# Minibinder design against an Enterobacterales glycosyltransferase involved in cell wall biosynthesis

Target sequence: MISVCIPTFNGEAFIEEQVRSILAQLDINDEIVISDDNSTDSTISKINSIGDKRIKIFQNYRSKRDDQRDTLYKVSLNVQNALKNAKGDYIYLSDQDDIWIEGRIENTIEFLKANEPRLVVCNCKIIDEQKKIIADSYFKYIKPSSSFFRTLFKSSFHGCCMSFNRKLVEKAFPFPFESLGHDLWIGLTAILYGKIEFTDKPLIHYRRHSATVTTTGFKSGASLSFKVSYRIRTIKAILRKIFKRVNENN

Starting binder: MKKKYSKEELQEAKDKIVNVFKNSDDYDEMDKPFFEFLKAVESNGKEGAKKLVEVFEVFIIYKM

Modelled complex:
Amino acid sequence: MISVCIPTFNGEAFIEEQVRSILAQLDINDEIVISDDNSTDSTISKINSIGDKRIKIFQNYRSKRDDQRDTLYKVSLNVQNALKNAKGDYIYLSDQDDIWIEGRIENTIEFLKANEPRLVVCNCKIIDEQKKIIADSYFKYIKPSSSFFRTLFKSSFHGCCMSFNRKLVEKAFPFPFESLGHDLWIGLTAILYGKIEFTDKPLIHYRRHSATVTTTGFKSGASLSFKVSYRIRTIKAILRKIFKRVNENN
Amino acid sequence: MKKKYSKEELQEAKDKIVNVFKNSDDYDEMDKPFFEFLKAVESNGKEGAKKLVEVFEVFIIYKM
């Protein structure tokens, strides 16, 4: 069983095309798990209008304390809510504004069939809002790497290109208190406790908005002091995870 | 069972990864000695945990 996890927030412009591109690759017993972060636009009504029984919609409820956290943390909570509601043994992450290229499941699923944590990271093409190809291969700009230390400085884990098995989900939870990208955390968990495959074939059209600012825009244009702080947060979270493992083995 | 590392082997593994941090800018050279060090950390409880913190402190100073 495959679960495709899609965090949503005010995605009315692209969500219908995105969901249909996923449904075309799923079997009757597979699911799309939508975790909606309180959209105020037509996002949910457009998803419902598709009328496919494989689509399951969940509300991402946040406490007042969590609602005051930064965007990176809140996006991670929305992804975590999708993961918690997913029932499949094989998980595919997807953004609300991407388009799946034919063969995403076919080219990635076999590596995930294991009794250990497994992660596949596929390549993508970058498109604009009108689906014009801007770049043919994301891996030309961000070289894939499963190195722990390279990842601390520049992660090659791009969330919408990630798929993994249930064993990796189990190992990634609980997610850290620190504001870290969910993709970085899942990637580091796979580096420490599992195996990773990078697939050079582009399997996603990654849509880039004309404003050039991502939902985590501080990471791409961040100051040196922010980058250092982010790496320290990452190290602290990793230390805590390793200490927990050490205590369980002793 | 996995190999158990003595406190002396733990210190030796720490010294190796610390030396790589001080003398190389190639991140690919850091992973192998780091993961060997982690094996030693896992078999040395609280002393291993203390040395793991020290290794990351050196990393922060020399590489960040």

All structures and binding effects here are computed, not measured.

## Helix 3 and the target's Ile235

The first mutant changes the binder's Ala49 to Glu, Phe56 to Tyr and Lys63 to Gln, and predicted binding is sharply reduced. The binder repositions, with Glu49 leaving the target's Phe243 for a salt bridge to Lys236. Tyr56 gives up the target's Phe148 and Leu239 and hydrogen-bonds to Arg231, while salt bridges to Arg150 and Arg245 disappear. The starting design remains the incumbent, the best so far.

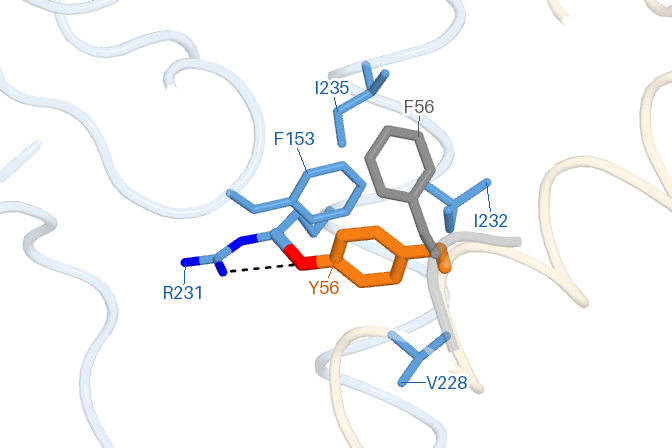
Phe56 to Tyr near the target's Phe153, Arg231 and Ile235, with the old binder overlaid on the new pose (old side chain gray, new orange, target residues blue). Each close-up shows one of several predicted models, with close polar atoms joined by dashes; the text goes by what most predictions agree on, which may be fewer bonds.

## Helix 2 and the target's Phe148

Changing Asp28 to Lys, Asp31 to His and Phe34 to Trp gives a far poorer predicted binder. It cannot be placed reliably, so its contacts are unknown. The original residues supplied a salt bridge to the target's Arg150, hydrogen bonds around Ser147, and aromatic contact with Phe148 and Phe149.

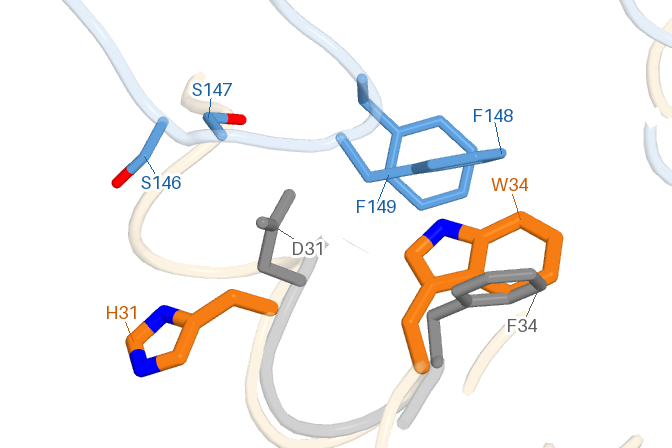
Asp31 to His and Phe34 to Trp, overlaid on the earlier pose beside the target's Ser147, Phe148 and Phe149.

With Phe35 to Trp, Leu38 to Phe and Val41 to Thr, predicted affinity decreases. Phe35 rested against the target's Phe148 and Leu192, whereas Trp only grazes Ile191. Phe38 reaches the target's Leu192, Tyr193 and Ile242, but the salt bridge to Arg245 is lost. Two larger rings may fit this patch less well.

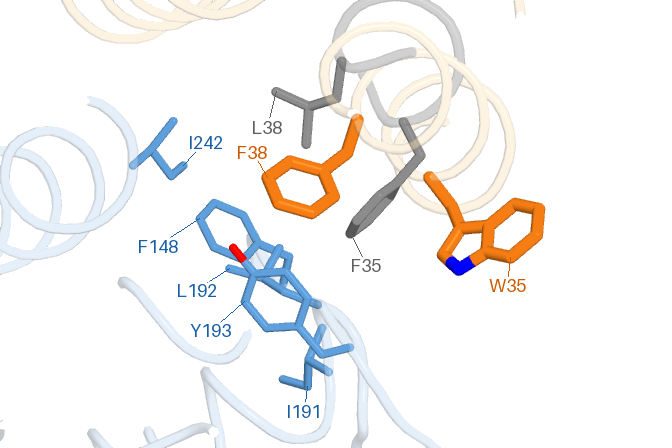
Leu38 to Phe and Phe35 to Trp among the target's Phe148, Ile191, Leu192, Tyr193 and Ile242.

Phe34 to Tyr, on its own, is predicted to destabilize the complex greatly. The ring still meets the target's Phe148 and Phe149, although the binder's Ile60 loses Ile235. The contacts say little about so large a drop, but burying a hydroxyl in nonpolar surroundings could be costly.

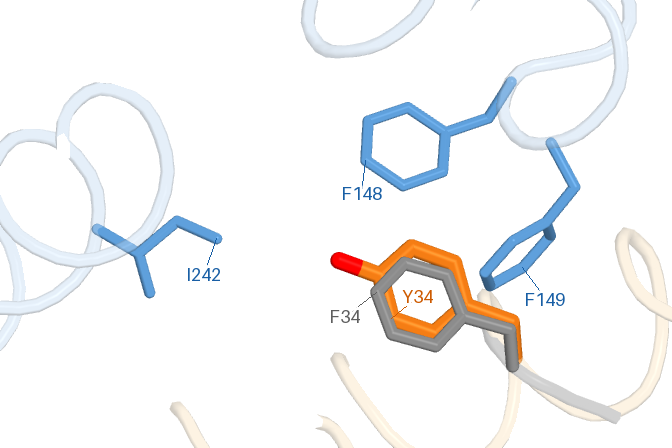
Phe34 to Tyr beside the target's Phe148, Phe149 and Ile242.

## The edges near the target's Phe243 and Val228

The Ala49 to Leu mutant underperforms in silico. Position 49 moves from the target's Phe243 to Lys236, and the repositioned binder loses its salt bridges to Arg150 and Arg245. The Glu49 mutant moved similarly, suggesting that this position influences how the whole binder sits.

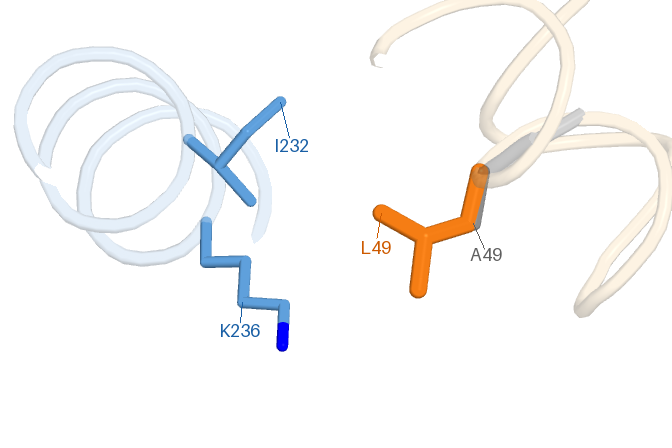
Ala49 to Leu near the target's Ile232 and Lys236, with the old binder overlaid on the new pose.

Val41 to Thr leaves predicted binding essentially unchanged. Valine only brushed the target's Val246, and the similarly shaped threonine has no lasting contact. The earlier triple mutant containing Thr41 therefore probably suffered from its other replacements.

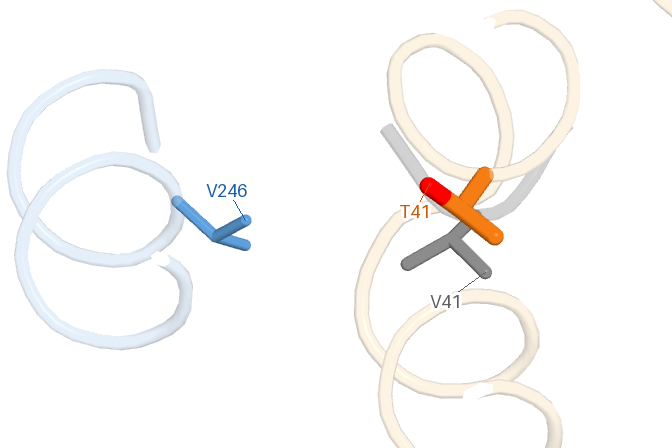
Val41 to Thr near the target's Val246.

Predicted affinity decreases steeply when Met64 changes to His. Both residues touch the target's Val228 and Arg231, but histidine misses Phe153, as the binder's Phe59 now does too. A flexible, nonpolar methionine may fill this corner better than a polar ring.

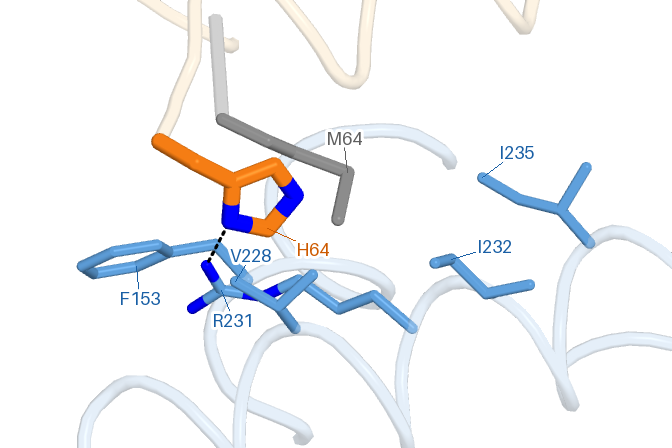
Met64 to His among the target's Phe153, Val228 and Arg231.

Ala49 to Gln outperforms the incumbent in silico. Glutamine keeps contact with the target's Phe243, extends to Val246 and hydrogen-bonds to Asn247. Its methylenes can lie along nonpolar surface while its neutral amide finds a polar partner, which may explain the difference from leucine. This mutant becomes the incumbent.

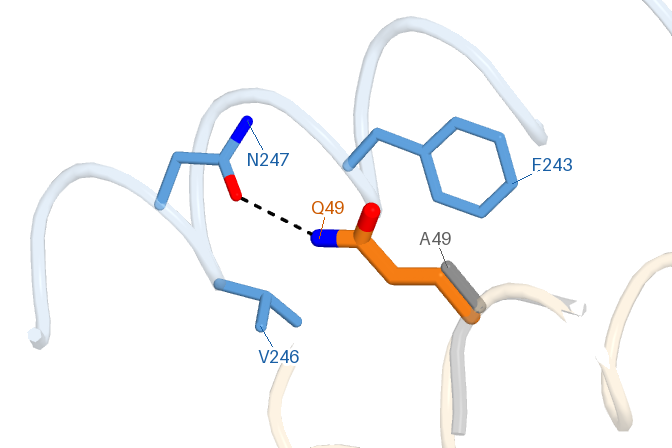
Ala49 to Gln with the target's Phe243, Val246 and Asn247.

## Both ends of helix 2

Tyr27 to Phe, Pro33 to Ala and Glu42 to Asp together improve predicted binding. Phe27 keeps tyrosine's contacts with the target's Phe149, Arg150 and Phe153. Position 33 stays off the interface, though alanine generally suits a helix better than proline. In the incumbent, Glu42 merely skimmed the target's Val246, whereas Asp42 forms a salt bridge with Arg245 and a backbone hydrogen bond to Asn250.

The binder's Gln49 also gains a hydrogen bond to the backbone of the target's Phe243, while Asp28 loses its salt bridge. No single replacement can be credited, and all three join Gln49 in the new incumbent.

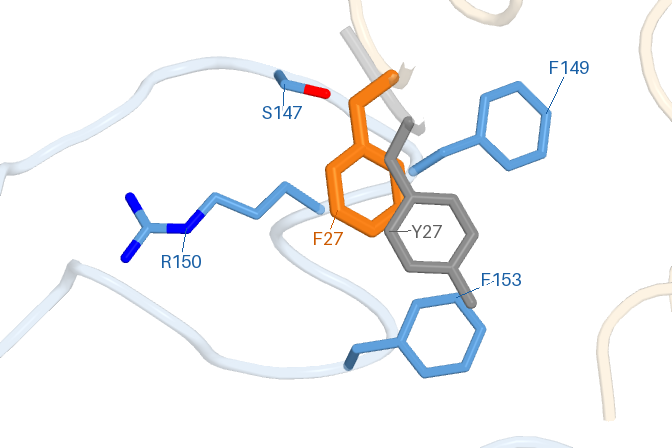
Tyr27 to Phe against the target's Phe149, Arg150 and Phe153.

Asp31 to Leu is predicted to destabilize the complex severely, and the mutant has no dependable placement. Aspartate hydrogen-bonded to the target's Ser147 and to the backbone of Phe148 and Phe149, where a helix begins. Leucine's side chain cannot make such bonds, probably leaving those groups without a partner.

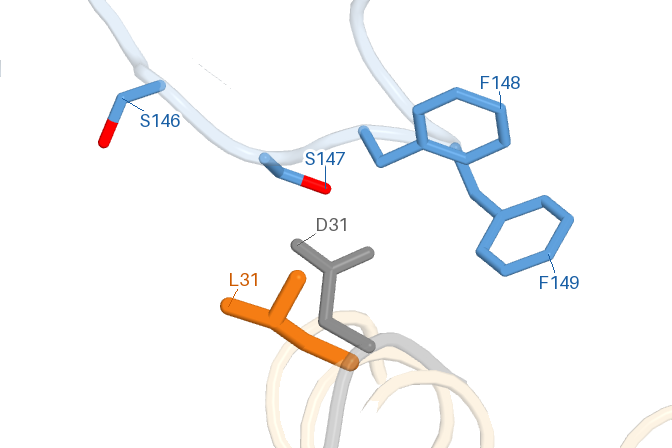
Asp31 to Leu, overlaid on the earlier pose beside the target's Ser147, Phe148 and Phe149.

For Asp31 to His, predicted affinity is about the same, and the incumbent stays. Histidine retains a hydrogen bond to the backbone of the target's Phe148, while the binder's Asp28 takes over bonding to Ser147. Hydrogen bonding thus seems more important here than negative charge. The earlier His31 triple mutant may have been hurt by Lys28 or Trp34, though its background differed.

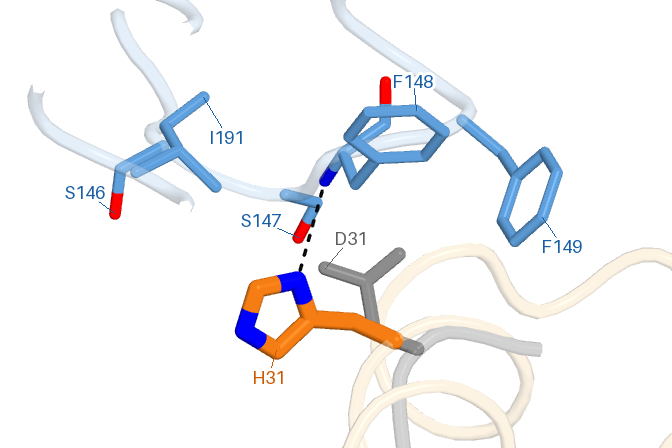
Asp31 to His beside the target's Ser147, Phe148 and Phe149.

## Along the target's Leu239, Ile242 and Phe243

Leu52 to Ile makes no appreciable difference to predicted binding and is not carried forward. Isoleucine keeps the target's Leu239 and Ile242 but lets go of Phe243. A nonpolar side chain of the same size appears sufficient.

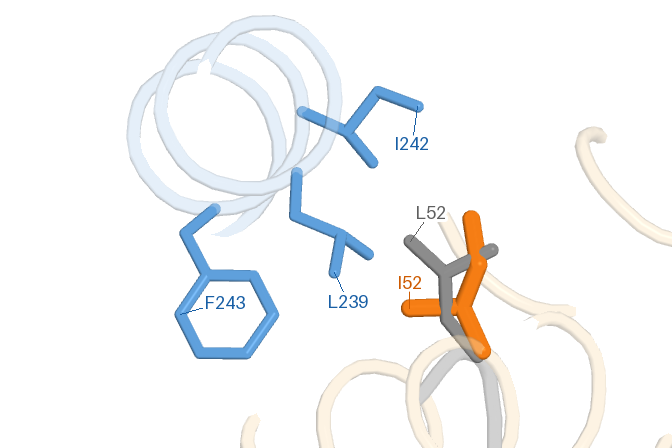
Leu52 to Ile facing the target's Leu239, Ile242 and Phe243.

A mutant combining Phe34 to Tyr, Asp42 to Trp and Lys63 to Met underperforms heavily in silico. Trp42 leans on the target's Val246, forfeiting the bonds to Arg245 and Asn250, while position 63 remains marginal. Tyr34 keeps its aromatic neighbors, but it was very damaging alone, so the cost of Trp42 is uncertain.

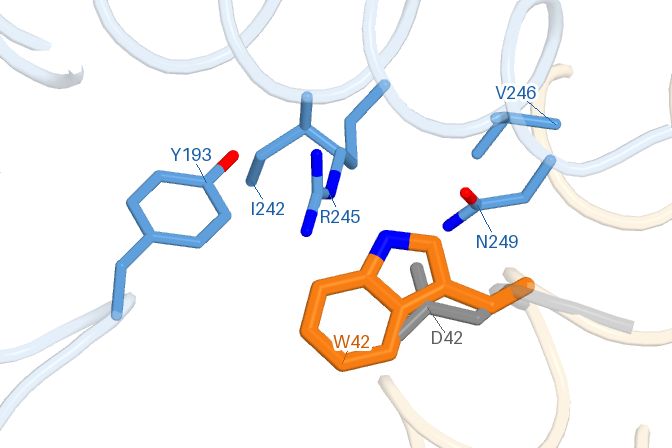
Asp42 to Trp near the target's Arg245, Val246 and Asn249.

Predicted binding is greatly reduced by Leu38 to Pro. Position 38 loses the target's Ile242, and the binder's Phe35 comes away from Phe148, Ile191 and Leu192. Proline lacks a backbone NH and may distort helix 2, which would explain the effect a turn away.

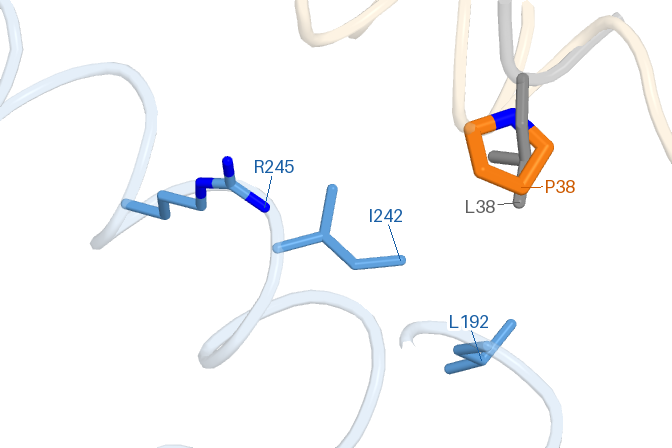
Leu38 to Pro near the target's Leu192, Ile242 and Arg245.

Changing Leu52 to Tyr, Val53 to Leu and Phe59 to Leu yields a much poorer predicted binder. Tyr52 loses the target's Ile242, Leu53 adds Leu239, and Leu59 no longer reaches Leu152 or Phe153. Hydrogen bonds to the target's Asn250 and Phe243 also vanish. Extra bulk at one end of helix 3 and less at the other may spoil its fit, though the effects cannot be separated.

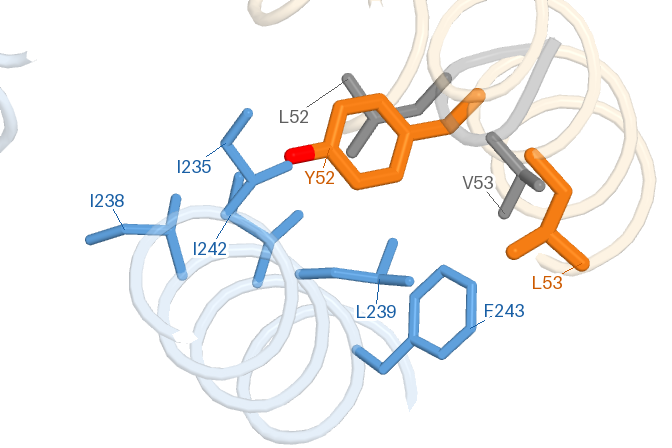
Leu52 to Tyr and Val53 to Leu along the target's Leu239, Ile242 and Phe243.

With Met30 to Val, Leu38 to Asp and Gln49 to Ile, predicted affinity decreases. Val30 still touches the target's Phe149, and Asp38 trades Ile242 for a salt bridge to Arg245. Ile49 stays against the target's Phe243 and Val246 but cannot keep glutamine's hydrogen bonds. The new ion pair apparently does not make up for these losses.

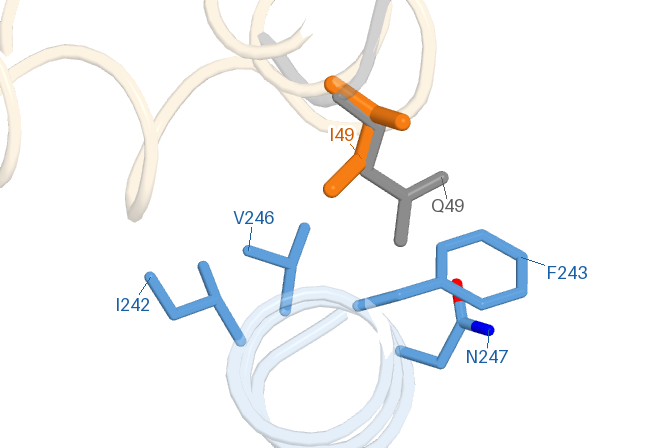
Gln49 to Ile beside the target's Phe243, Val246 and Asn247.

## What the predictions favor

The best design carries Tyr27 to Phe, Pro33 to Ala, Glu42 to Asp and Ala49 to Gln. It is a far better predicted binder than the start, with a confidently modelled interface.

Final binder: MKKKYSKEELQEAKDKIVNVFKNSDDFDEMDKAFFEFLKAVDSNGKEGQKKLVEVFEVFIIYKM

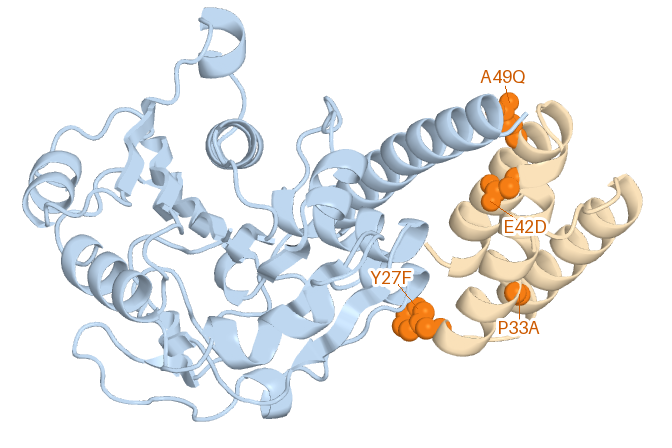
The final complex, with the target pale blue, the binder pale orange and side chains that differ from the start as orange spheres.

The predictions favor a broad nonpolar core. The binder's Phe21, Phe27, Met30, Phe34, Phe35 and Phe59 cover the target's Phe148, Phe149 and their neighbors. The binder's Leu38, Leu52, Val53, Phe56 and Ile60 line the target helix from Ile235 to Phe243, with Met64 closing the end near Val228. Isoleucine is tolerated at binder position 52, as is threonine at the peripheral position 41.

At the rim, the models prefer a hydrogen-bonding Asp or His at binder position 31 and Gln at 49, facing the target's Asn247. Asp at 42 pairs with the target's Arg245, although its benefit is not isolated.

The clearest replacements to avoid are Tyr at 34, Leu at 31 or 49, Pro at 38 and His at 64. Combinations that enlarge core side chains, or gain a salt bridge at the expense of nonpolar contact, also underperform in silico.